A binder at this site must cover aromatic and aliphatic side chains, spread over strands and loops, while accommodating the charged residues and backbone polar groups among them. Burying nonpolar surface is generally favorable, but burying a polar group without a partner has a cost. The target is a DUF6193 family natural product biosynthesis protein from an unclassified Streptomyces, and the binder is a nanobody.

Target sequence: MESIEEEAGSADESVAAKWADVLSCDPDLIDRAVPRTAYSHLSLRQFYPMVGHGVLFLRRSTRWPYARDVATAYPLFKGGYRVFRDSDRTELGEVDTVEEAYALIAAHLPDDCGRPSR

Starting nanobody: QVQLQESGGGLVQPGGSLRLSCAASGLTFNGYAMGWFRQAPGKEREFVAMIMIIFDIADYADSVKGRFTISRDNGKNTVYLQMDSLKPEDTAVYYCAAVPSGGLTRAKLLGANSWGQGTQVTVSS

Modelled complex:
């Protein structure tokens, strides 16, 4: 007995719950400065966060297949980040700090950017 | 546990090419970043190149950018360093290293025991 309200609330609750998880996750899985900095941008809080292999992904969908048109900051061994948008294979830049990385990501959001689709 | 075996070093003339290989065992390959460091006589070990295996994201020391290319073969649990336009200043022992991807920060790699034995590269006339 699922309703349209449950699905709508589930998407919002899923995003909020996932941010809570990501912001408190084991620092051995990702440098916590990364999700904290992403979360400091209001425009990025509405995306579904996913952590894998030391990288934070921001997605416009809470279900597979996830949209990949929000750029990702890939950490570099030499320090800093390479900011890359997988959907169109565009490198937005290499920057020295996590703050610069998320400023760049926030500045290059998709034109129809909004809450994750269902 | 983690074991790294380098190969492919040798003697080459300036302008020449070499390809180093590093075969990894005792690890889940996609969970690691792997790469190369080098040490010339009387110098500190220095970063050359690193690749995040699962993402195929590579970076390089400025001194080798454009001449060296790191790549991986997931089927063989192996990373490669293609070294082109070699110069005498590239002469060093080259060490393979592996770091869990979540711990890619510089401090963990520099203290890790996940190093190969090294392979000598000599660039000389």
């Amino acid at each position: 007995m699922e309703s349209i309200e449950e699905e709508a609330g589930s998407a919002d609750e899923s995003v909020a719950a996932k941010w809570a998880d990501v912001l408190s996750c084991d620092p051995d899985l990702i440098d916590r400065a990364v999700p904290r900095t992403a979360y400091s941008h209001l425009s990025l809080r509405q995306f579904y966060p996913m952590v894998g292999h030391g990288v934070l992904f921001l997605r416009r969908s809470t279900r597979w297949p996830y949209a990949r048109d929000v750029a990702t900051a890939y950490p570099l061994f030499k320090g800093g980040y390479r900011v890359f948008r997988d959907s169109d294979r565009t490198e937005l830049g290499e920057v020295d700090t996590v703050e610069e990385a998320y400023a760049l990501i926030a500045a290059h959001l998709p034109d129809d950017c909004g809450r994750p689709s269902r | 546990q983690v074991q790294l075996q380098e190969s492919g070093g040798g003697l080459v003339q300036p302008g020449g090419s070499l390809r180093l290989s590093c075969a990894a065992s005792g690890l889940t390959f996609n969970g690691y970043a792997m790469g190369w460091f080098r040490q010339a006589p009387g110098k500190e070990r220095e970063f050359v190149a690193m690749i995040m295996i699962i993402f195929d994201i590579a970076d390089y020391a400025d001194s080798v950018k454009g001449r060296f290319t790191i790549s991986r073969d997931n089927g063989k649990n192996t990373v490669y360093l293609q070294m082109d336009s070699l110069k005498p200043e590239d002469t060093a022992v080259y060490y393979c290293a592996a770091v869990p991807s979540g711990g890619l920060t510089r401090a963990k790699l520099l203290g890790a025991n996940s190093w190969g034995q090294g392979t000598q590269v000599t660039v000389s006339s």

All structures and binding effects described here come from computation, not measurement. Residues are numbered sequentially along each chain, without an antibody numbering scheme. Each candidate is built from and compared with the template, the best design at that point.

In the starting model, binder Phe37, Phe47, Met50, Leu104 and Leu109 gather around target Phe77. The nanobody's CDR2 loop also meets target His53, Val55, Phe57, Tyr74, Pro75, Leu76, Lys78 and Arg82.

## Candidate 1: D59A

When D59A is applied, binding is predicted to weaken greatly. Binder Asp59, in CDR2, lies against target Leu76 and Lys78 and hydrogen-bonds to the backbone of Phe77 and Lys78. Alanine keeps only the Leu76 contact, since a methyl group cannot form those bonds. Two new interactions, binder Phe47 with target Lys78 and a salt bridge from binder Lys65 to target Glu94, evidently do not compensate.

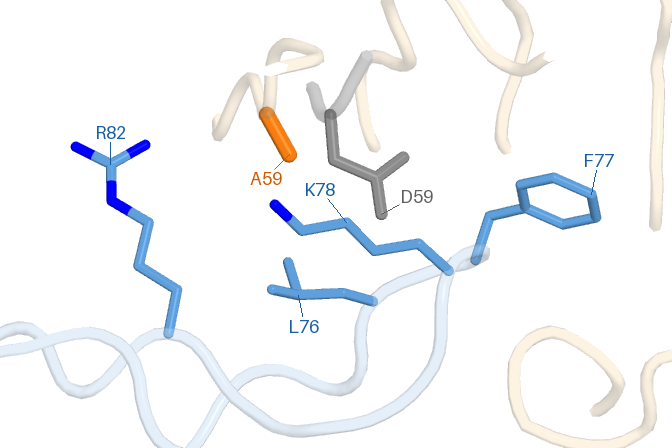
D59A beside target Leu76, Phe77, Lys78 and Arg82, with the old side chain in gray, the new one in orange and target residues in blue. Dashes in these pictures mark polar contacts in a single prediction; the text follows the consensus of the predictions, so the two can differ.

## Candidate 2: F55T

For F55T, the predicted effect is a large reduction in binding. Binder Phe55, in CDR2, rests its ring on target His53, Val55, Phe57 and Tyr74. The threonine variant yields no reliable bound structure, so its contacts are unknown. A short, partly polar side chain probably cannot cover this broad, largely aromatic patch.

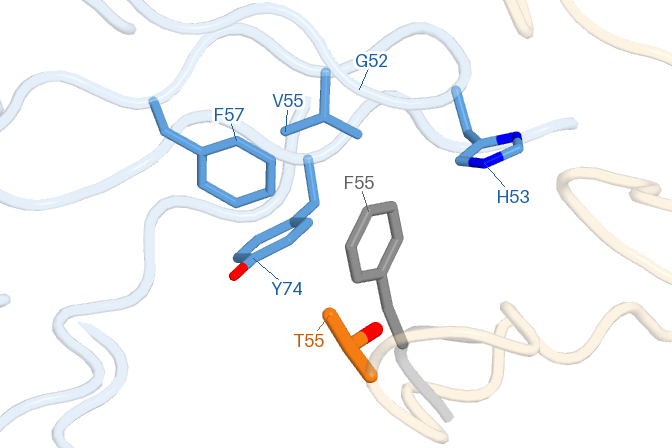
F55T with target Gly52, His53, Val55, Phe57 and Tyr74.

## Candidate 3: F55L and A58P

With F55L and A58P, predicted affinity is far lower than the template's. These CDR2 substitutions replace the Phe55 ring and Ala58, whose backbone hydrogen-bonds to target Arg82, and the complex can no longer be modelled with confidence. Leucine is hydrophobic but lacks a flat aromatic face, while proline restricts the backbone. Either could be responsible.

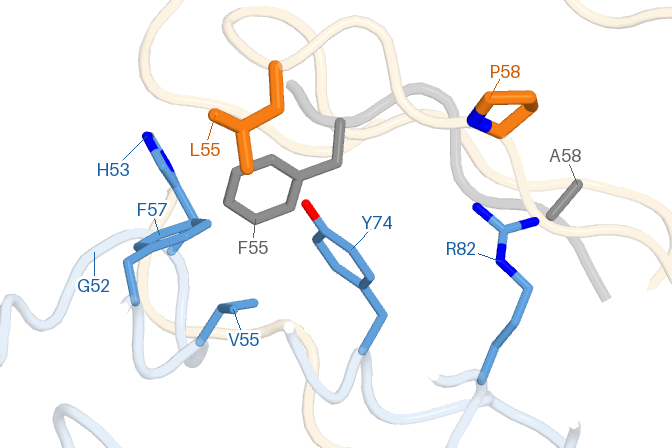
F55L and A58P with target Gly52, His53, Val55, Phe57, Tyr74 and Arg82.

## Candidate 4: M50Y

One would expect the M50Y variant to bind more weakly than the template. Binder Met50, in CDR2, is part of the cluster around target Phe77. Tyrosine keeps that contact, reaches Leu76 and adds a hydrogen bond to the Pro75 backbone. These gains do not explain the decline, although a rigid ring may fit the cluster less comfortably than flexible methionine.

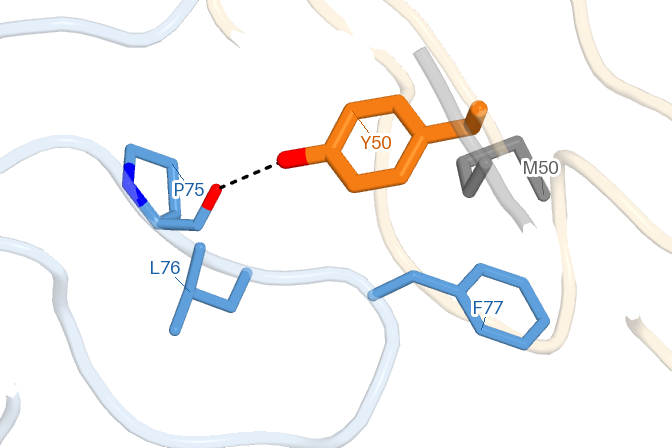
M50Y near target Pro75, Leu76 and Phe77.

## Candidate 5: I57L and A58E

The modelled interface with I57L and A58E is likely worse than the template's. In CDR2, Leu57 touches target Tyr74 as isoleucine does, and Glu58 retains the backbone hydrogen bond to target Arg82. No salt bridge to that arginine appears. The unchanged contacts leave the loss unexplained, and it cannot be assigned to either substitution.

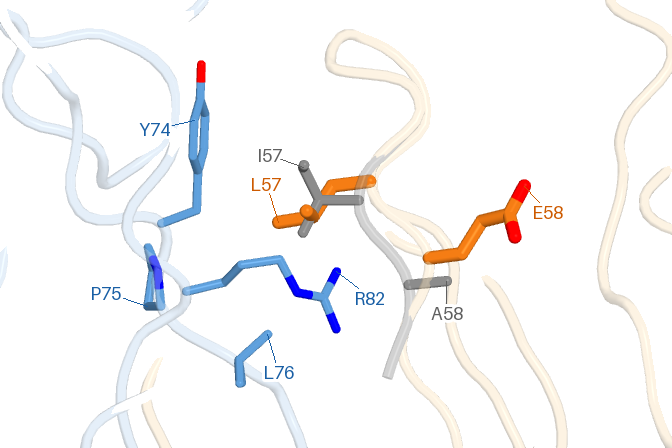
I57L and A58E with target Tyr74, Pro75, Leu76 and Arg82.

## Candidate 6: I57Y and D59E

In the variant carrying I57Y and D59E, the predicted interaction is greatly weakened. No dependable binding arrangement emerges. Tyrosine adds bulk where binder Ile57 meets target Tyr74, and glutamate extends the carboxylate one carbon beyond where binder Asp59 meets the backbone of target Phe77 and Lys78. Crowding or misplaced hydrogen-bonding groups are both plausible, and the pair does not distinguish them.

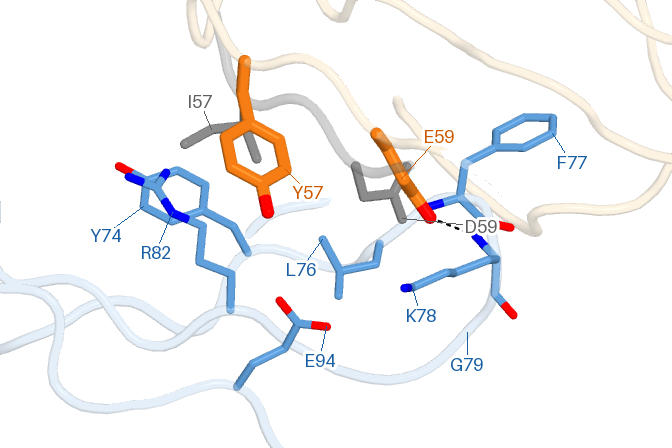
I57Y and D59E with target Tyr74, Leu76, Phe77, Lys78, Gly79, Arg82 and Glu94.

## Candidate 7: T105A and K108R

When T105A and K108R are applied, binding is expected to strengthen. Both lie in CDR3, where position 105 has no consistent target contact before or after. Binder Lys108 only grazes target Asp28, whereas Arg108 hydrogen-bonds to the backbone of target Leu76 and Phe77 and lies along Phe77, Lys78 and Gly79.

Arginine's flat guanidinium group offers several donors to backbone carbonyls, which could account for the gain, but neither substitution is tested alone. Both are carried forward in the new template.

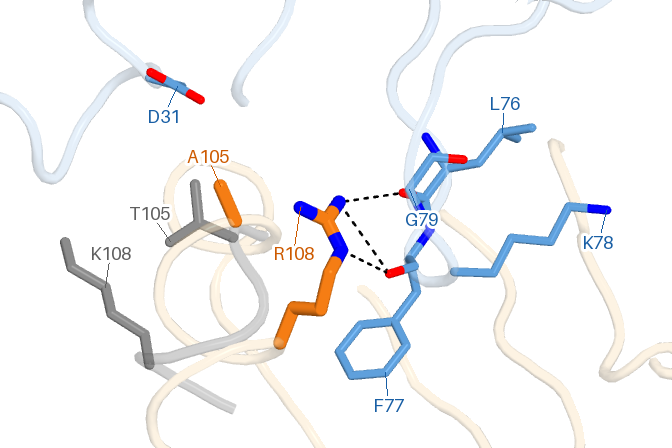
K108R and T105A, with the old binder laid onto the new pose, and target Asp31, Leu76, Phe77, Lys78 and Gly79.

## Candidate 8: I54M

For I54M, the prediction is little change in binding. Both isoleucine and methionine at this CDR2 position lean on target His53. The contact seems to accept either a branched or an unbranched nonpolar side chain, and the template keeps Ile54.

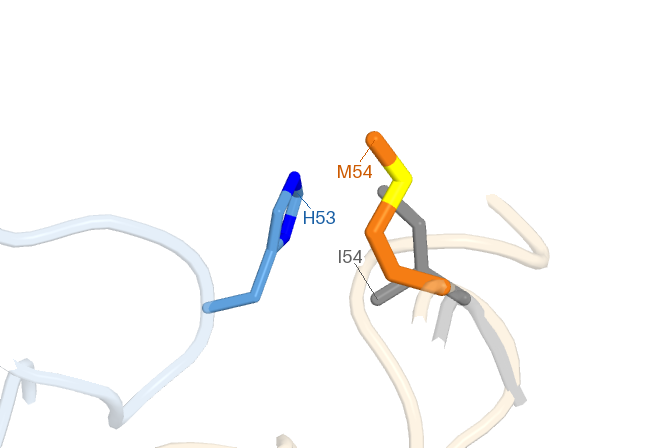
I54M beside target His53.

## Candidate 9: G31V and G102E

With G31V and G102E, predicted affinity falls far below the template's. Binder Gly31, in CDR1, skims target His53, and Gly102, in CDR3, skims Asp28, Leu29, His53 and Gly54. The variant has no trustworthy docked structure. Either larger side chain might crowd the interface or distort its loop, and Glu102 could be repelled by target Asp28, but the cause is not isolated.

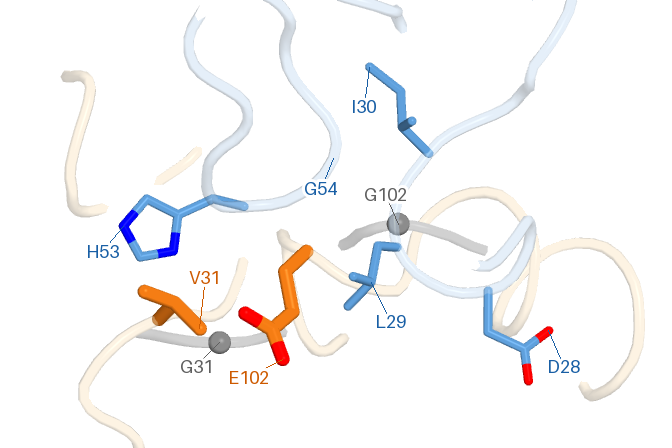
G31V and G102E with target Asp28, Leu29, Ile30, His53 and Gly54.

## Candidate 10: D59V

One would expect the D59V variant to bind far more weakly than the template. Binder Asp59 here touches target Leu76, Phe77 and Lys78 and bonds to the backbone of the last two. With valine, no convincing complex is obtained. Valine is near aspartate in size but, like alanine, has no polar side-chain atoms, suggesting that hydrogen bonding is what this position needs.

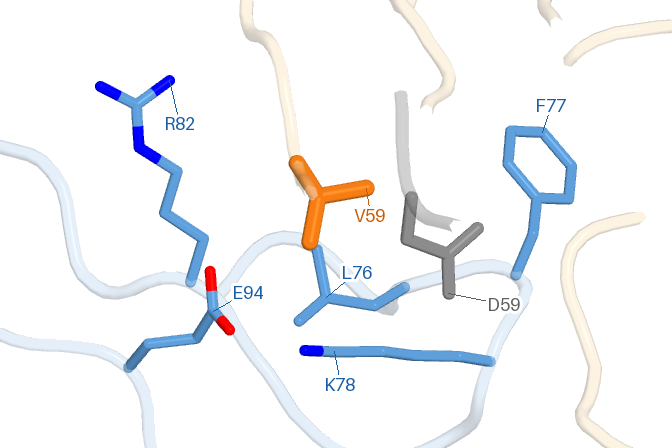
D59V with target Leu76, Phe77, Lys78, Arg82 and Glu94.

## Candidate 11: D59N

The modelled interface with D59N is likely about equal to the template's. Binder Asn59 keeps the contacts with target Leu76 and Lys78 and the hydrogen bond to the Lys78 backbone. It loses its interactions with Phe77, and binder Arg108 no longer touches target Gly79. A short hydrogen-bonding side chain thus appears sufficient in this template, even without negative charge. Asp59 is retained.

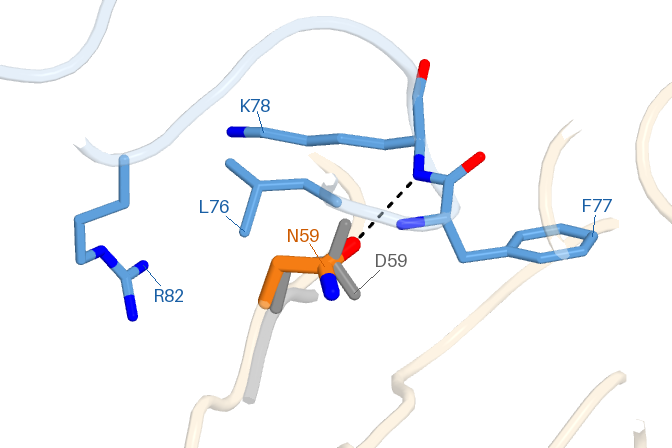
D59N beside target Leu76, Phe77, Lys78 and Arg82.

## Candidate 12: D56G

In the D56G variant, the predicted interaction is preserved. Neither aspartate nor glycine at this CDR2 position makes lasting contact with the target. Although it lies between binder Phe55 and Ile57, which both do, its side chain appears dispensable. The template is unchanged.

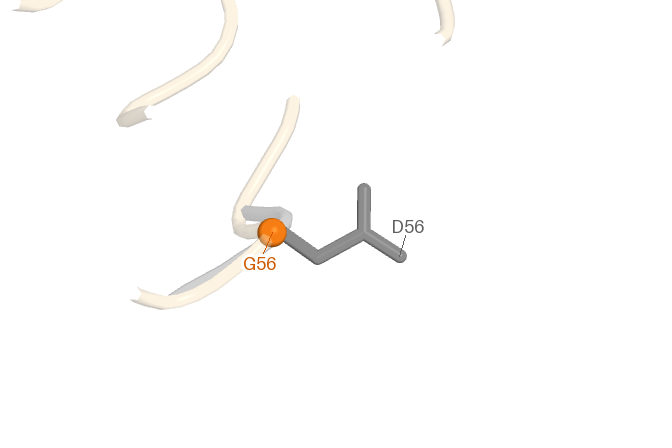
D56G, with no target residue close enough to be drawn.

## Candidate 13: G102S

When G102S is applied, binding is predicted to strengthen. Binder Gly102 only brushes the target's loops, whereas serine hydrogen-bonds to the backbone of target Asp28 and settles against Leu29. Its small hydroxyl-bearing side chain seems to turn a loose approach into a defined contact. Position 102 therefore has some room, despite the earlier result with G31V and G102E. Ser102 joins the template.

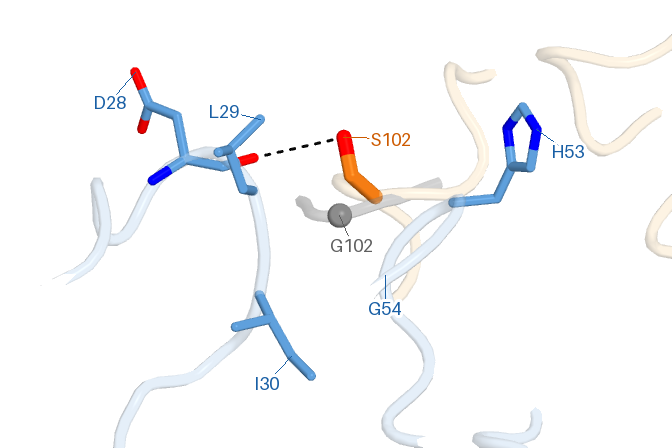
G102S with target Asp28, Leu29, Ile30, His53 and Gly54.

## Candidate 14: A112M

For A112M, the prediction is enhanced binding. Binder Ala112, in CDR3, has no persistent target contact, and methionine just reaches target Phe77. Elsewhere, binder Arg106 gains a hydrogen bond to the backbone of target Pro27, while binder Leu104 loses a contact with target Leu76. The direct contact is so light that the benefit may come from a small adjustment of CDR3. Met112 is carried forward.

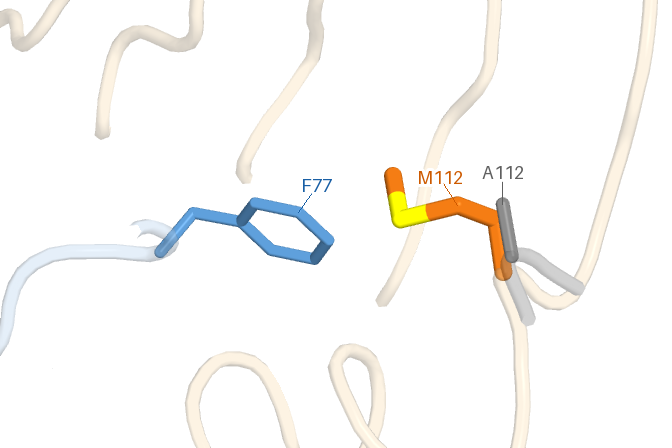
A112M near target Phe77.

## Candidate 15: F55Y and S101A

With F55Y and S101A, predicted affinity is similar to the template's. Binder Tyr55 keeps the ring contacts with target His53, Val55, Phe57 and Tyr74 and adds a hydrogen bond to the Gly52 backbone. In CDR3, Ala101 touches target His53 as serine does. The result fits a preference for an aromatic ring at position 55, though opposing effects could cancel. Neither substitution is kept.

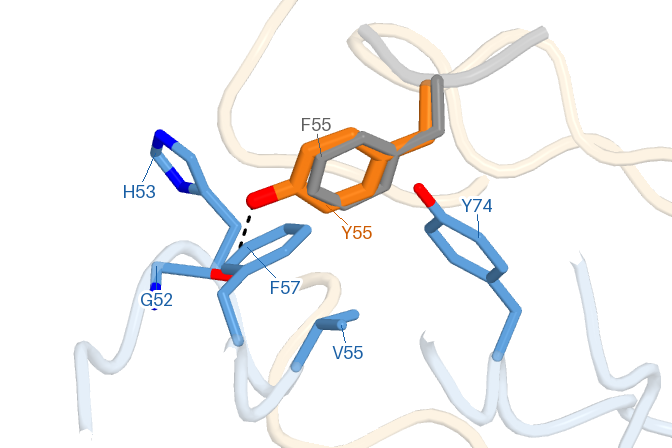
F55Y with target Gly52, His53, Val55, Phe57 and Tyr74.

## Candidate 16: N30S

One would expect the N30S variant to bind about as tightly as the template. At this CDR1 position, asparagine and serine both make only marginal contact with target His53. Exchanging small polar residues at the interface edge probably alters little, and Asn30 stays.

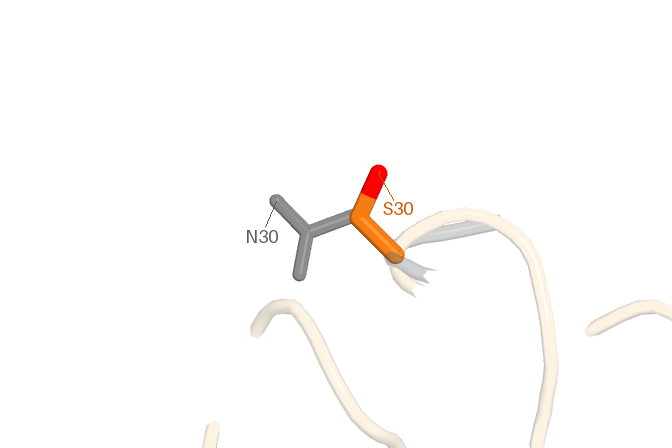
N30S, with no target residue near enough to be drawn.

## Candidate 17: S102T

The modelled interface with S102T is likely on a par with the template's. Binder Thr102 loses serine's hydrogen bond to the target Asp28 backbone, keeps the Leu29 contact and adds one with His53. Extra packing may offset the lost bond, suggesting that a small side chain can serve here in more than one way. Ser102 remains.

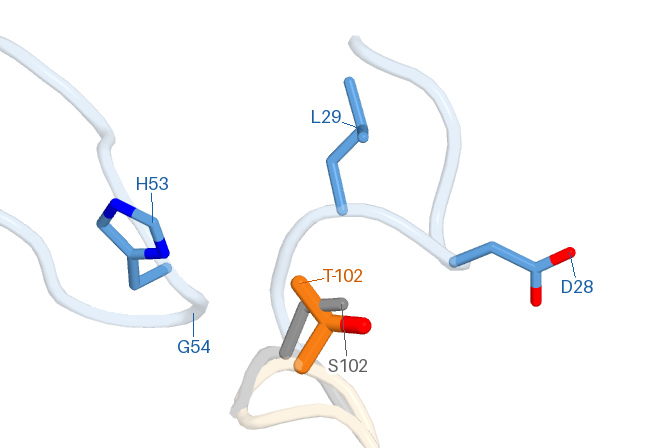
S102T with target Asp28, Leu29, His53 and Gly54.

## The final design and the target's preferences

The best design is candidate 14, which carries G102S, T105A, K108R and A112M, all in CDR3. It is predicted to bind far better than the starting nanobody, and its interface is modelled with confidence.

Final nanobody: QVQLQESGGGLVQPGGSLRLSCAASGLTFNGYAMGWFRQAPGKEREFVAMIMIIFDIADYADSVKGRFTISRDNGKNTVYLQMDSLKPEDTAVYYCAAVPSSGLARARLLGMNSWGQGTQVTVSS

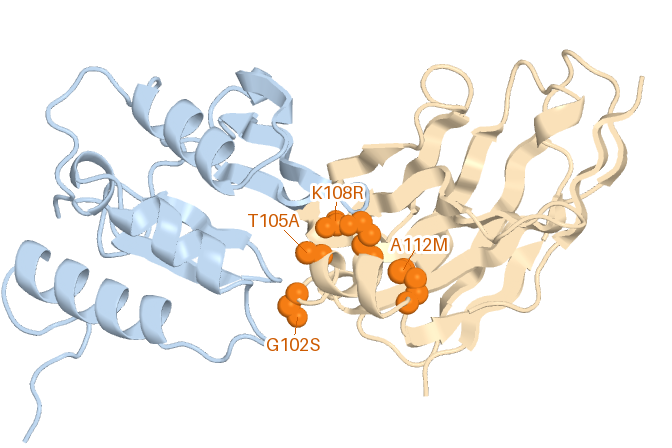
The whole final complex, with the target in pale blue, the binder in pale orange and side chains that differ from the start as orange spheres.

The predictions favor a nonpolar enclosure for target Phe77, supplied by binder Phe37, Phe47, Met50 and Leu104, with Met112 a helpful addition nearby. They also favor an aromatic ring at binder position 55, over target His53, Val55, Phe57 and Tyr74. Binder Met52, Ile54 and Ile57 extend the packing to target Pro75, His53 and Tyr74, respectively.

The favored polar contacts mostly address the target's backbone. Binder position 59 suits aspartate or asparagine, bonding at target Lys78, and position 102 suits serine or threonine beside target Leu29. Arg108, introduced together with Ala105, bonds to the target Phe77 backbone in the final model, and Arg106 to that of Pro27. The binder's own backbone at Ala58 engages target Arg82.

The predictions argue against alanine or valine at binder position 59, threonine at 55 and tyrosine at 50. They also disfavor the pairs F55L with A58P, I57L with A58E, I57Y with D59E and G31V with G102E, without separating their members. Positions 30, 54 and 56 tolerate the substitutions tried. Overall, the models favor preserving the aromatic and short polar anchors of CDR2 while improving the fit of CDR3 against the target's loops.